Variants of a minibinder against proteasome activator 28

The target was proteasome activator 28 from Dictyostelium discoideum.

Target sequence: MSKNNSTVIKMDEQVLKYKEDLYEKTVHHLKVTIPKKIAEYQELAKSYGQNSENEQDGQTSKKRKLDSEDYVLMPIEDLIKTNRVIMETHQKFKKAYIELIETFSVIRGWISLNIPRIEDGNNFGVDVQEDIITQITKLEEVYTSLLDGSESYFASRASLVKKILKHKDIEAYRYSLAQVDEKEFTRFSFSYFDLANNYATTYSLIVKNFAKLETPRPTNASNIY

Starting binder sequence: MSLFDRFLERYAGWTADELKAEMEATIAEFDRDDDEGKLSDESATRYTTQIAALQLLYWEATA

This is the structural model for those sequences.
């Protein structure tokens, strides 16, 4: 018989409800959210890695993709400004990285709250839970570090704009600026491919081990009813 | 938080006319600092980042 006058700390009802909410969100992410993101980013990676933009001929807007010749001919005032598509794409990546972090943070939170009481032995399923938490944490850290990805682009571009201002008659610097922007377009394609791949590999790991994530210890050896 | 994001917050809610005027003034200041030999790599990065943020907000305000 335990001491009846000691403080008893039990799992609060709100915490149990929170765990249930995370479980429901986790299942939705695994069934719906993540598969949709994989398909979306695979398609985006293909479109940025191909010359399909060069096949656009039904122009209904005055804005079009700039090429190296445009950079040579445009006024300096316009060279100082960045390409609209590049800027809008950077904002799309920031949103995409935040969504990835939030999605996997929910799953990690559910797994963390589902770790059973610490025991000696029978811990293979708990080791699986902890390994997957580690993998999700590493993924979140990578994308957290990428949230400011536009800063490197701005610094590189500014260096060339300074050279153009000082050497206005040297067309090579204008060509170099065009190459910086073209390189950024190429990087977007790789970044979409990485998003699709990182969603897919982490998803696969979670799904293949979901039974252990949900029930880390055998039922007849567990206190869980 | 990035420098770009700080400028986006700074100019949030500005009208298209205000954004355009500020962008033109910033470009002029950038050019003046270069002419006077005062343009560092850091200040060039600040100017181009500021102009990029103003330009993005301008596009959104006129879309």
């Amino acid at each position: 018989m335990s001491k009846n006058n000691s403080t008893v700390i039990k799992m609060d009802e709100q915490v149990l409800k929170y765990k249930e909410d995370l479980y429901e969100k986790t299942v939705h992410h695994l069934k719906v959210t993540i598969p949709k993101k994989i398909a979306e980013y695979q398609e985006l990676a293909k479109s940025y890695g191909q010359n399909s933009e060069n096949e656009q001929d039904g122009q209904t807007s005055k804005k079009r993709k700039l090429d190296s010749e445009d950079y040579v001919l445009m006024p300096i005032e316009d060279l100082i400004k960045t390409n609209r598509v590049i800027m809008e794409t950077h904002q799309k990546f920031k949103k995409a990285y935040i969504e990835l972090i939030e999605t996997f943070s929910v799953i990690r939170g559910w797994i963390s709250l589902n770790i059973p009481r610490i025991e000696d032995g029978n811990n293979f399923g708990v080791d699986v839970q902890e390994d997957i938490i580690t993998q999700i944490t590493k993924l979140e850290e990578v994308y957290t570090s990428l949230l400011d990805g536009s800063e490197s682009y701005f610094a590189s571009r500014a260096s060339l704009v300074k050279k153009i201002l000082k050497h206005k008659d040297i067309e090579a610097y204008r060509y170099s600026l065009a190459q910086v922007d073209e390189k950024e377009f190429t990087r977007f394609s790789f970044s979409y491919f990485d998003l699709a791949n990182n969603y897919a590999t982490t998803y696969s790991l979670i799904v293949k081990n979901f039974a252990k994530l949900e029930t880390p210890r055998p039922t007849n050896a567990s206190n869980i009813y | 938080m990035s420098l770009f994001d700080r400028f986006l917050e700074r100019y949030a809610g500005w009208t298209a006319d205000e954004l355009k005027a500020e962008m033109e003034a910033t470009i002029a200041e950038f050019d003046r600092d270069d002419d006077e030999g005062k343009l560092s790599d850091e200040s060039a990065t600040r100017y181009t980042t500021q102009i990029a943020a103003l330009q993005l907000l301008y596009w959104e305000a006129t879309a």

All structures and effects on binding here were predicted by computer, and none was measured.

Round 1. F4Y+D34A ranked far better than the starting design and became the running best. In the binder's first helix, Tyr4 lay against target Met87 and Phe154 as Phe4 had, but traded a backbone hydrogen bond to target Glu151 for a hydrogen bond to Gln91. In the second helix, Ala34 kept the contact with target Leu165, while binder Asp31 and Asp35 gained salt bridges to target Lys168. Removing a charge beside a leucine plausibly helped, though this round could not separate the two replacements.

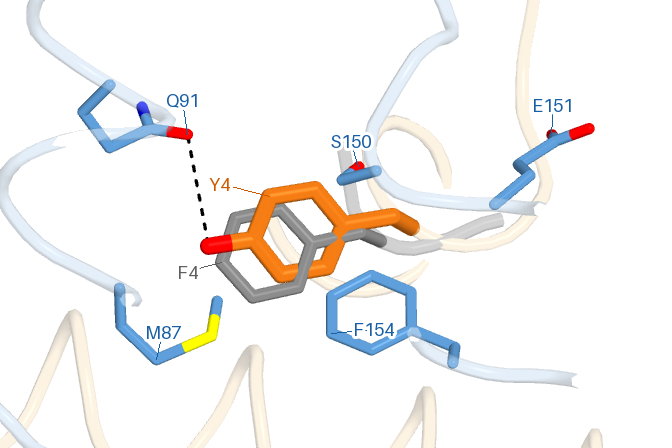
F4Y is shown with the old side chain in gray, the new one in orange, and target residues including Met87, Gln91 and Phe154 in blue. Throughout, dashed lines are the polar contacts of just the one model drawn; the discussion ignores those that don't recur across predictions.

Round 2. T45V ranked about level with the running best and was not kept. In the binder's third helix, Thr45 had touched target Ala155, whereas Val45 touched Ala158. Threonine and valine are similar in shape, and exchanging one small contact for another apparently mattered little.

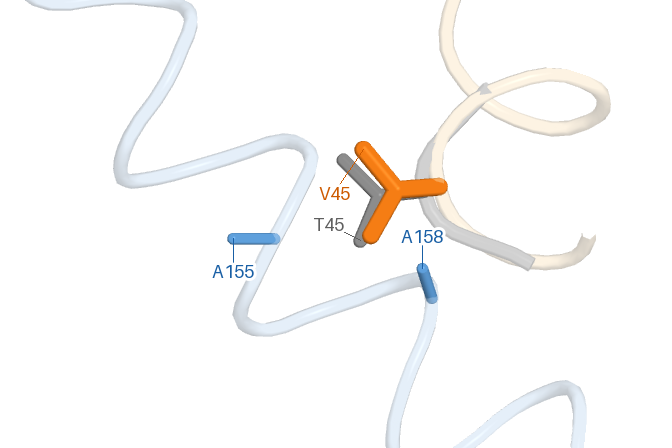
T45V is shown beside target Ala155 and Ala158.

Round 3. A34D+T45Y came out far behind in the prediction and was dropped. Binder Ala34 had rested on target Leu165, and Thr45 on target Ala155, but the variant could not be placed reliably, so its contacts were unknown. The restored charge, the bulky ring or both may have been responsible.

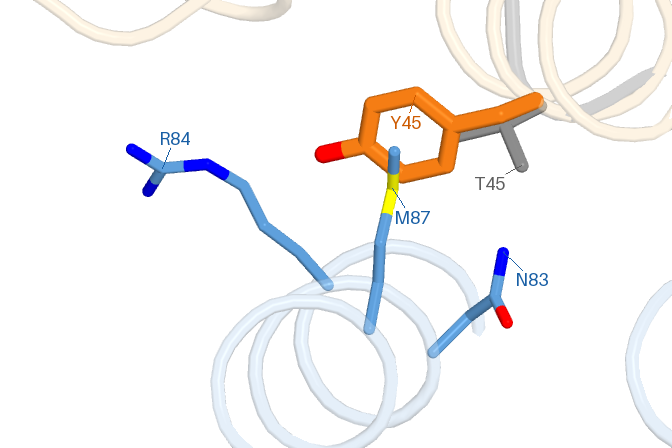
T45Y is shown near target Asn83, Arg84 and Met87, with the old binder laid onto the new pose.

Round 4. S2A+Q55T was predicted to diminish binding greatly, so the running best stood. Ser2, in the binder's opening loop, had touched target Asp148 and Glu151. Gln55, in its third helix, had lain against target Lys81 and hydrogen-bonded to Thr82. No trustworthy arrangement emerged for the new complex. Alanine lacks serine's hydroxyl and threonine lacks glutamine's reach, and either loss could have mattered.

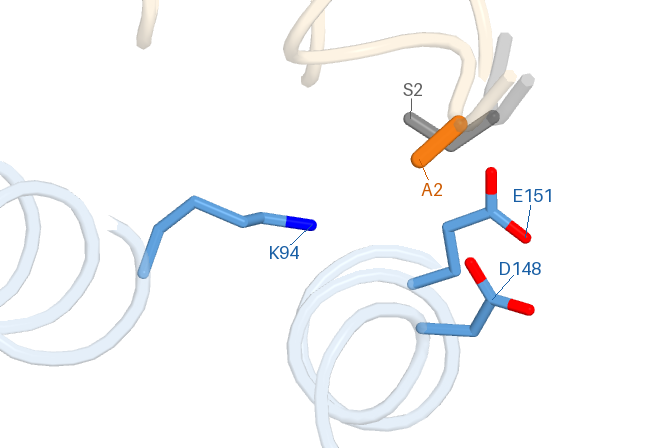
S2A is shown with target Lys94, Asp148 and Glu151.

Round 5. S2Y+L39E left predicted binding essentially unchanged and was not carried forward. Binder Tyr2 retained the contact with target Asp148 but not Glu151. In the loop before the binder's third helix, Glu39 leaned on target Lys162 much as leucine had, without forming a salt bridge. Both loop positions seemed to tolerate quite different side chains.

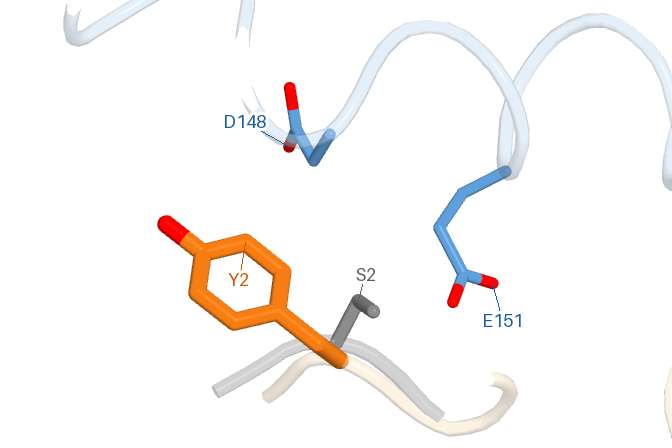
S2Y is shown next to target Asp148 and Glu151.

Round 6. M23Q+I27R gave a far poorer predicted binder and was set aside. Both positions lay in the binder's second helix. Met23 had only grazed target Lys81, and Gln23 made no lasting contact. Ile27 had nestled against target Glu77, Ile80 and Lys81, whereas Arg27 scarcely reached the first two. The salt bridge from binder Asp31 to target Lys168 also disappeared. Losing isoleucine's nonpolar packing was a likely cause, although neither replacement was tried alone.

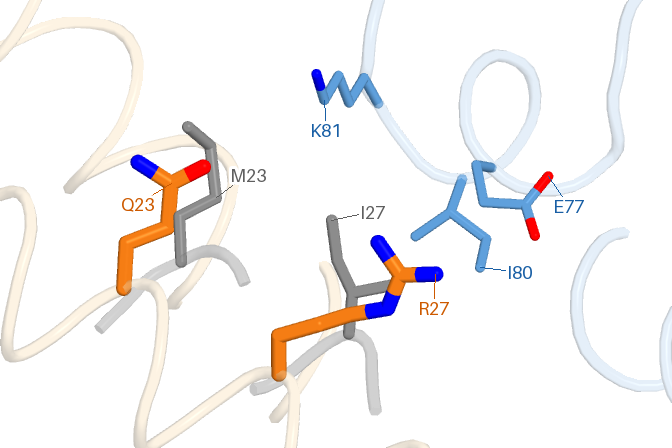
M23Q+I27R is shown with target Glu77, Ile80 and Lys81.

Round 7. With T49Y, the design ranked about the same, and the running best stayed. In the binder's third helix, Tyr49 kept threonine's contact with target Phe154 and also reached Glu151. Meanwhile binder Tyr4 lost its contact with that phenylalanine, and Ser2 lost its contact with that glutamate. The larger ring appeared mainly to take over surface that its neighbors had covered.

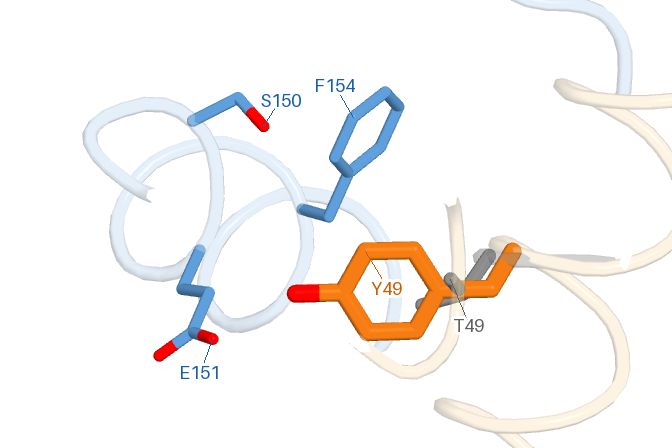
T49Y is shown with target Ser150, Glu151 and Phe154.

Round 8. F30M+T45V was predicted to boost binding, and both replacements entered the running best. In the binder's second helix, Met30 kept phenylalanine's contacts with target Val161 and Leu165 but gave up Ile80. Binder position 45 again shifted from target Ala155 to Ala158. Elsewhere, binder Ser2 gained a hydrogen bond to target Glu151, and binder Met23 settled against target Lys81. Since T45V alone had been neutral, the gain probably came from Met30 or from the pairing. A flexible methionine may have fitted this nonpolar patch more easily than a rigid ring.

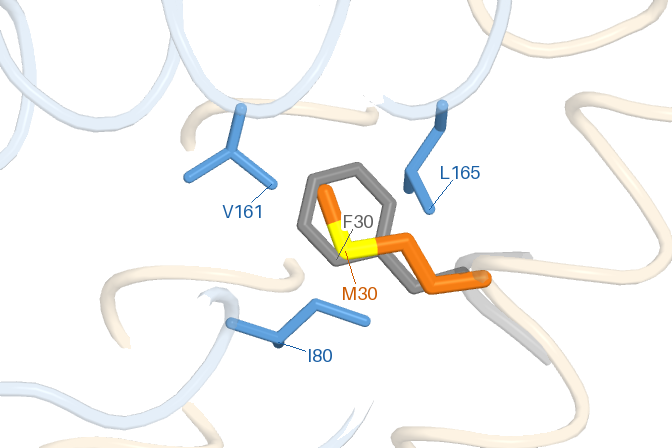
F30M is shown beside target Ile80, Val161 and Leu165.

Round 9. Y4F came out slightly ahead in the prediction and became the running best. Binder Phe4 still lay against target Met87 and Phe154, and recovered its backbone hydrogen bond to Glu151. Binder Thr48 and Thr49 regained contact with target Phe154, and binder Val45 added target Ala155. The tyrosine hydroxyl was thus dispensable here, which suggested that D34A had supplied the gain in the first round.

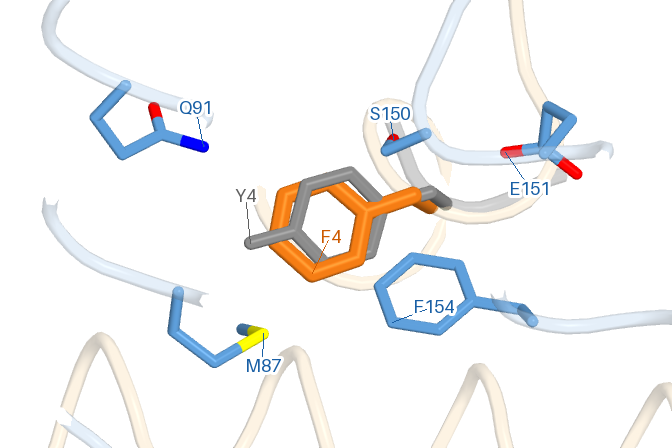
Y4F is shown among target Met87, Gln91, Glu151 and Phe154.

Round 10. T49I+Q55D ranked worse and was not kept. Binder Ile49 touched target Phe154 just as threonine had. Binder Asp55, however, only brushed target Lys81 and Thr82, losing glutamine's packing and its hydrogen bond to the Thr82 backbone. The contacts pointed to the shorter side chain at position 55, without clearing Ile49.

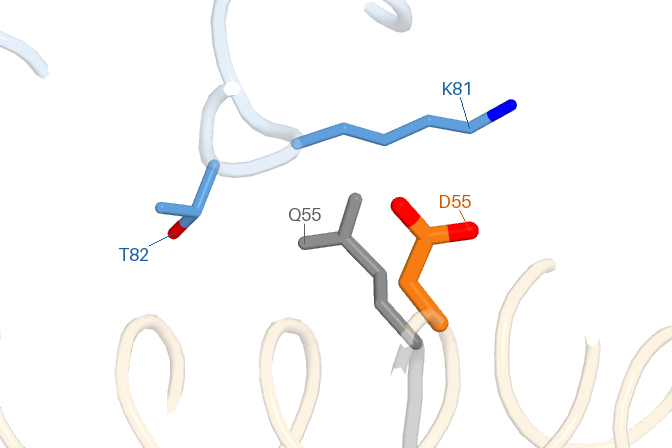
Q55D is shown with target Lys81 and Thr82.

Round 11. D41F+T48W fell far behind the running best in the prediction and was discarded. In the binder's third helix, Asp41 had formed a salt bridge with target Lys162, and Thr48 had sat against target Phe154 and Ala158. The variant's placement was too uncertain to assign contacts. Phenylalanine could not preserve the charge pair, and tryptophan may have been too large, but their effects could not be separated.

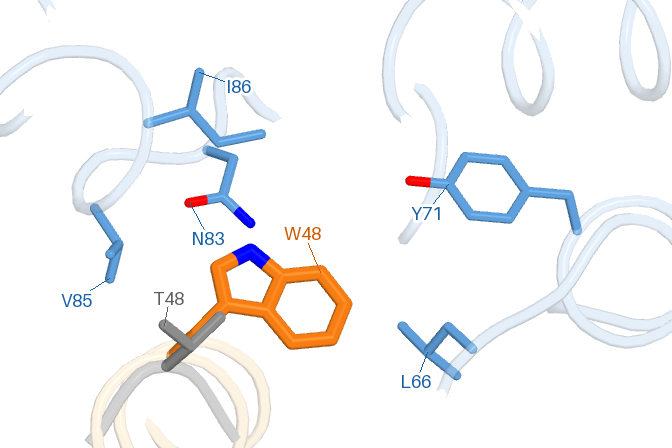
T48W is shown near target Leu66, Tyr71, Val85 and Ile86, with the old binder laid onto the new pose.

Round 12. F7L+W59R ranked far worse, leaving the running best in place. Position 7, in the binder's first helix, had no stable target contact before or after. Trp59, in its third helix, had covered target Arg84 and Met87, whereas Arg59 formed a salt bridge with target Glu77, and the binder sat differently. Losing the broad aromatic surface may have unseated it, though Leu7 could also have disturbed its internal packing.

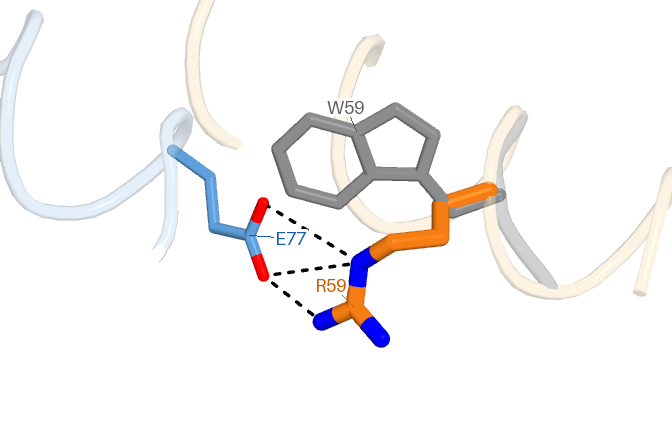
W59R is shown with target Glu77, with the old binder laid onto the new pose.

Round 13. T49S+W59T made a poorer predicted binder and was also dropped. Binder Ser49 hardly reached target Phe154, on which threonine had rested. Binder Thr59 kept tryptophan's contact with target Arg84 but lost Met87. Both side chains had shrunk, and the new contacts that appeared elsewhere seemingly did not make up for thinner coverage of this nonpolar surface.

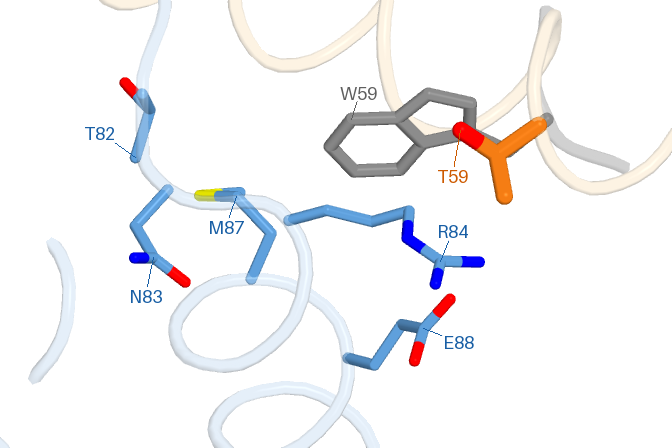
W59T is shown with target residues including Arg84, Met87 and Glu88.

Round 14. Q55D alone was predicted to diminish binding sharply and was rejected. Binder Asp55 gained a salt bridge to target Arg84, but gave up the packing against Lys81 and the hydrogen bond to the Thr82 backbone. Farther away, binder Phe4 lost its backbone hydrogen bond to target Glu151. The new charge pair was apparently no substitute for glutamine's fit. This replacement could account for the setback in round 10, although the contacts did not explain why that one was milder.

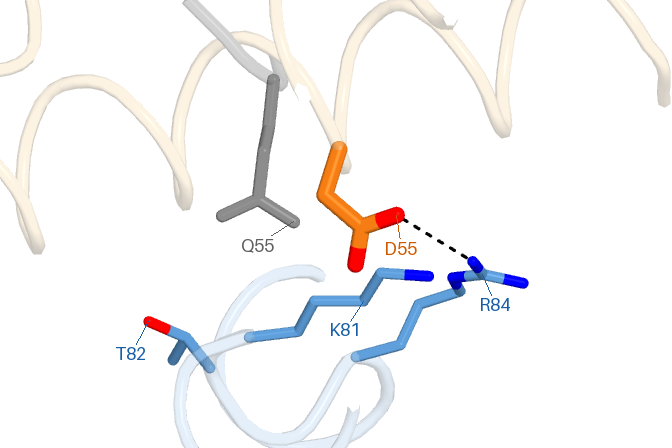
Q55D is shown beside target Lys81, Thr82 and Arg84.

Round 15. V45I made no appreciable difference to the ranking, so valine stayed. Binder Ile45 touched target Ala155 and Ala158, as Val45 had, while binder Thr49 slipped off target Phe154. The extra carbon seemed to fit without adding anything useful.

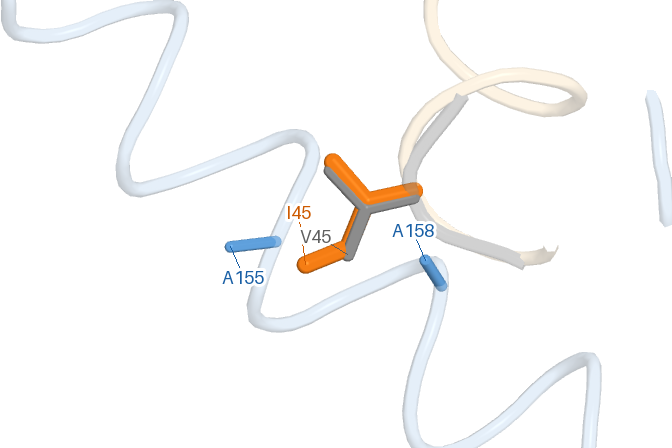
V45I is shown next to target Ala155 and Ala158.

The best design overall was the one from round 9, which differed from the start by F30M+D34A+T45V. It ranked far better than the starting binder, and its interface was predicted with confidence.

Final binder sequence: MSLFDRFLERYAGWTADELKAEMEATIAEMDRDADEGKLSDESAVRYTTQIAALQLLYWEATA

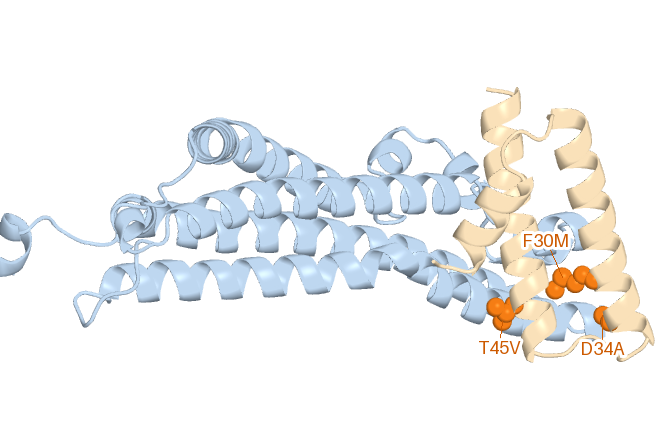
The whole final complex is shown with the target in pale blue, the binder in pale orange, and the side chains of F30M+D34A+T45V as orange spheres.

Taken together, the predictions favored a binder that covered two nonpolar areas of the target. Around target Met87 and Phe154, they favored an aromatic ring at binder position 4, with phenylalanine slightly ahead of tyrosine, along with Trp59 and compact residues at 48 and 52. Around target Val161 and Leu165, they favored methionine at binder position 30 and a small, uncharged alanine at 34, with binder Ile27 covering target Ile80 nearby.

Polar contacts framed these areas. Binder Gln55 reached the backbone of target Thr82, and binder aspartates paired with target lysines: Asp5 with Lys94, Asp31 and Asp35 with Lys168, and Asp41 with Lys162. Binder positions 2, 39, 45 and 49 each accepted some variation.

The clearest replacement to avoid was aspartate at binder position 55. On the less direct evidence of paired replacements, the predictions also disfavored arginine at 27, threonine at 55, large aromatics at 41, 45 and 48, and the loss of Trp59. At positions 55 and 59, variants that traded close packing for a new salt bridge ranked far worse.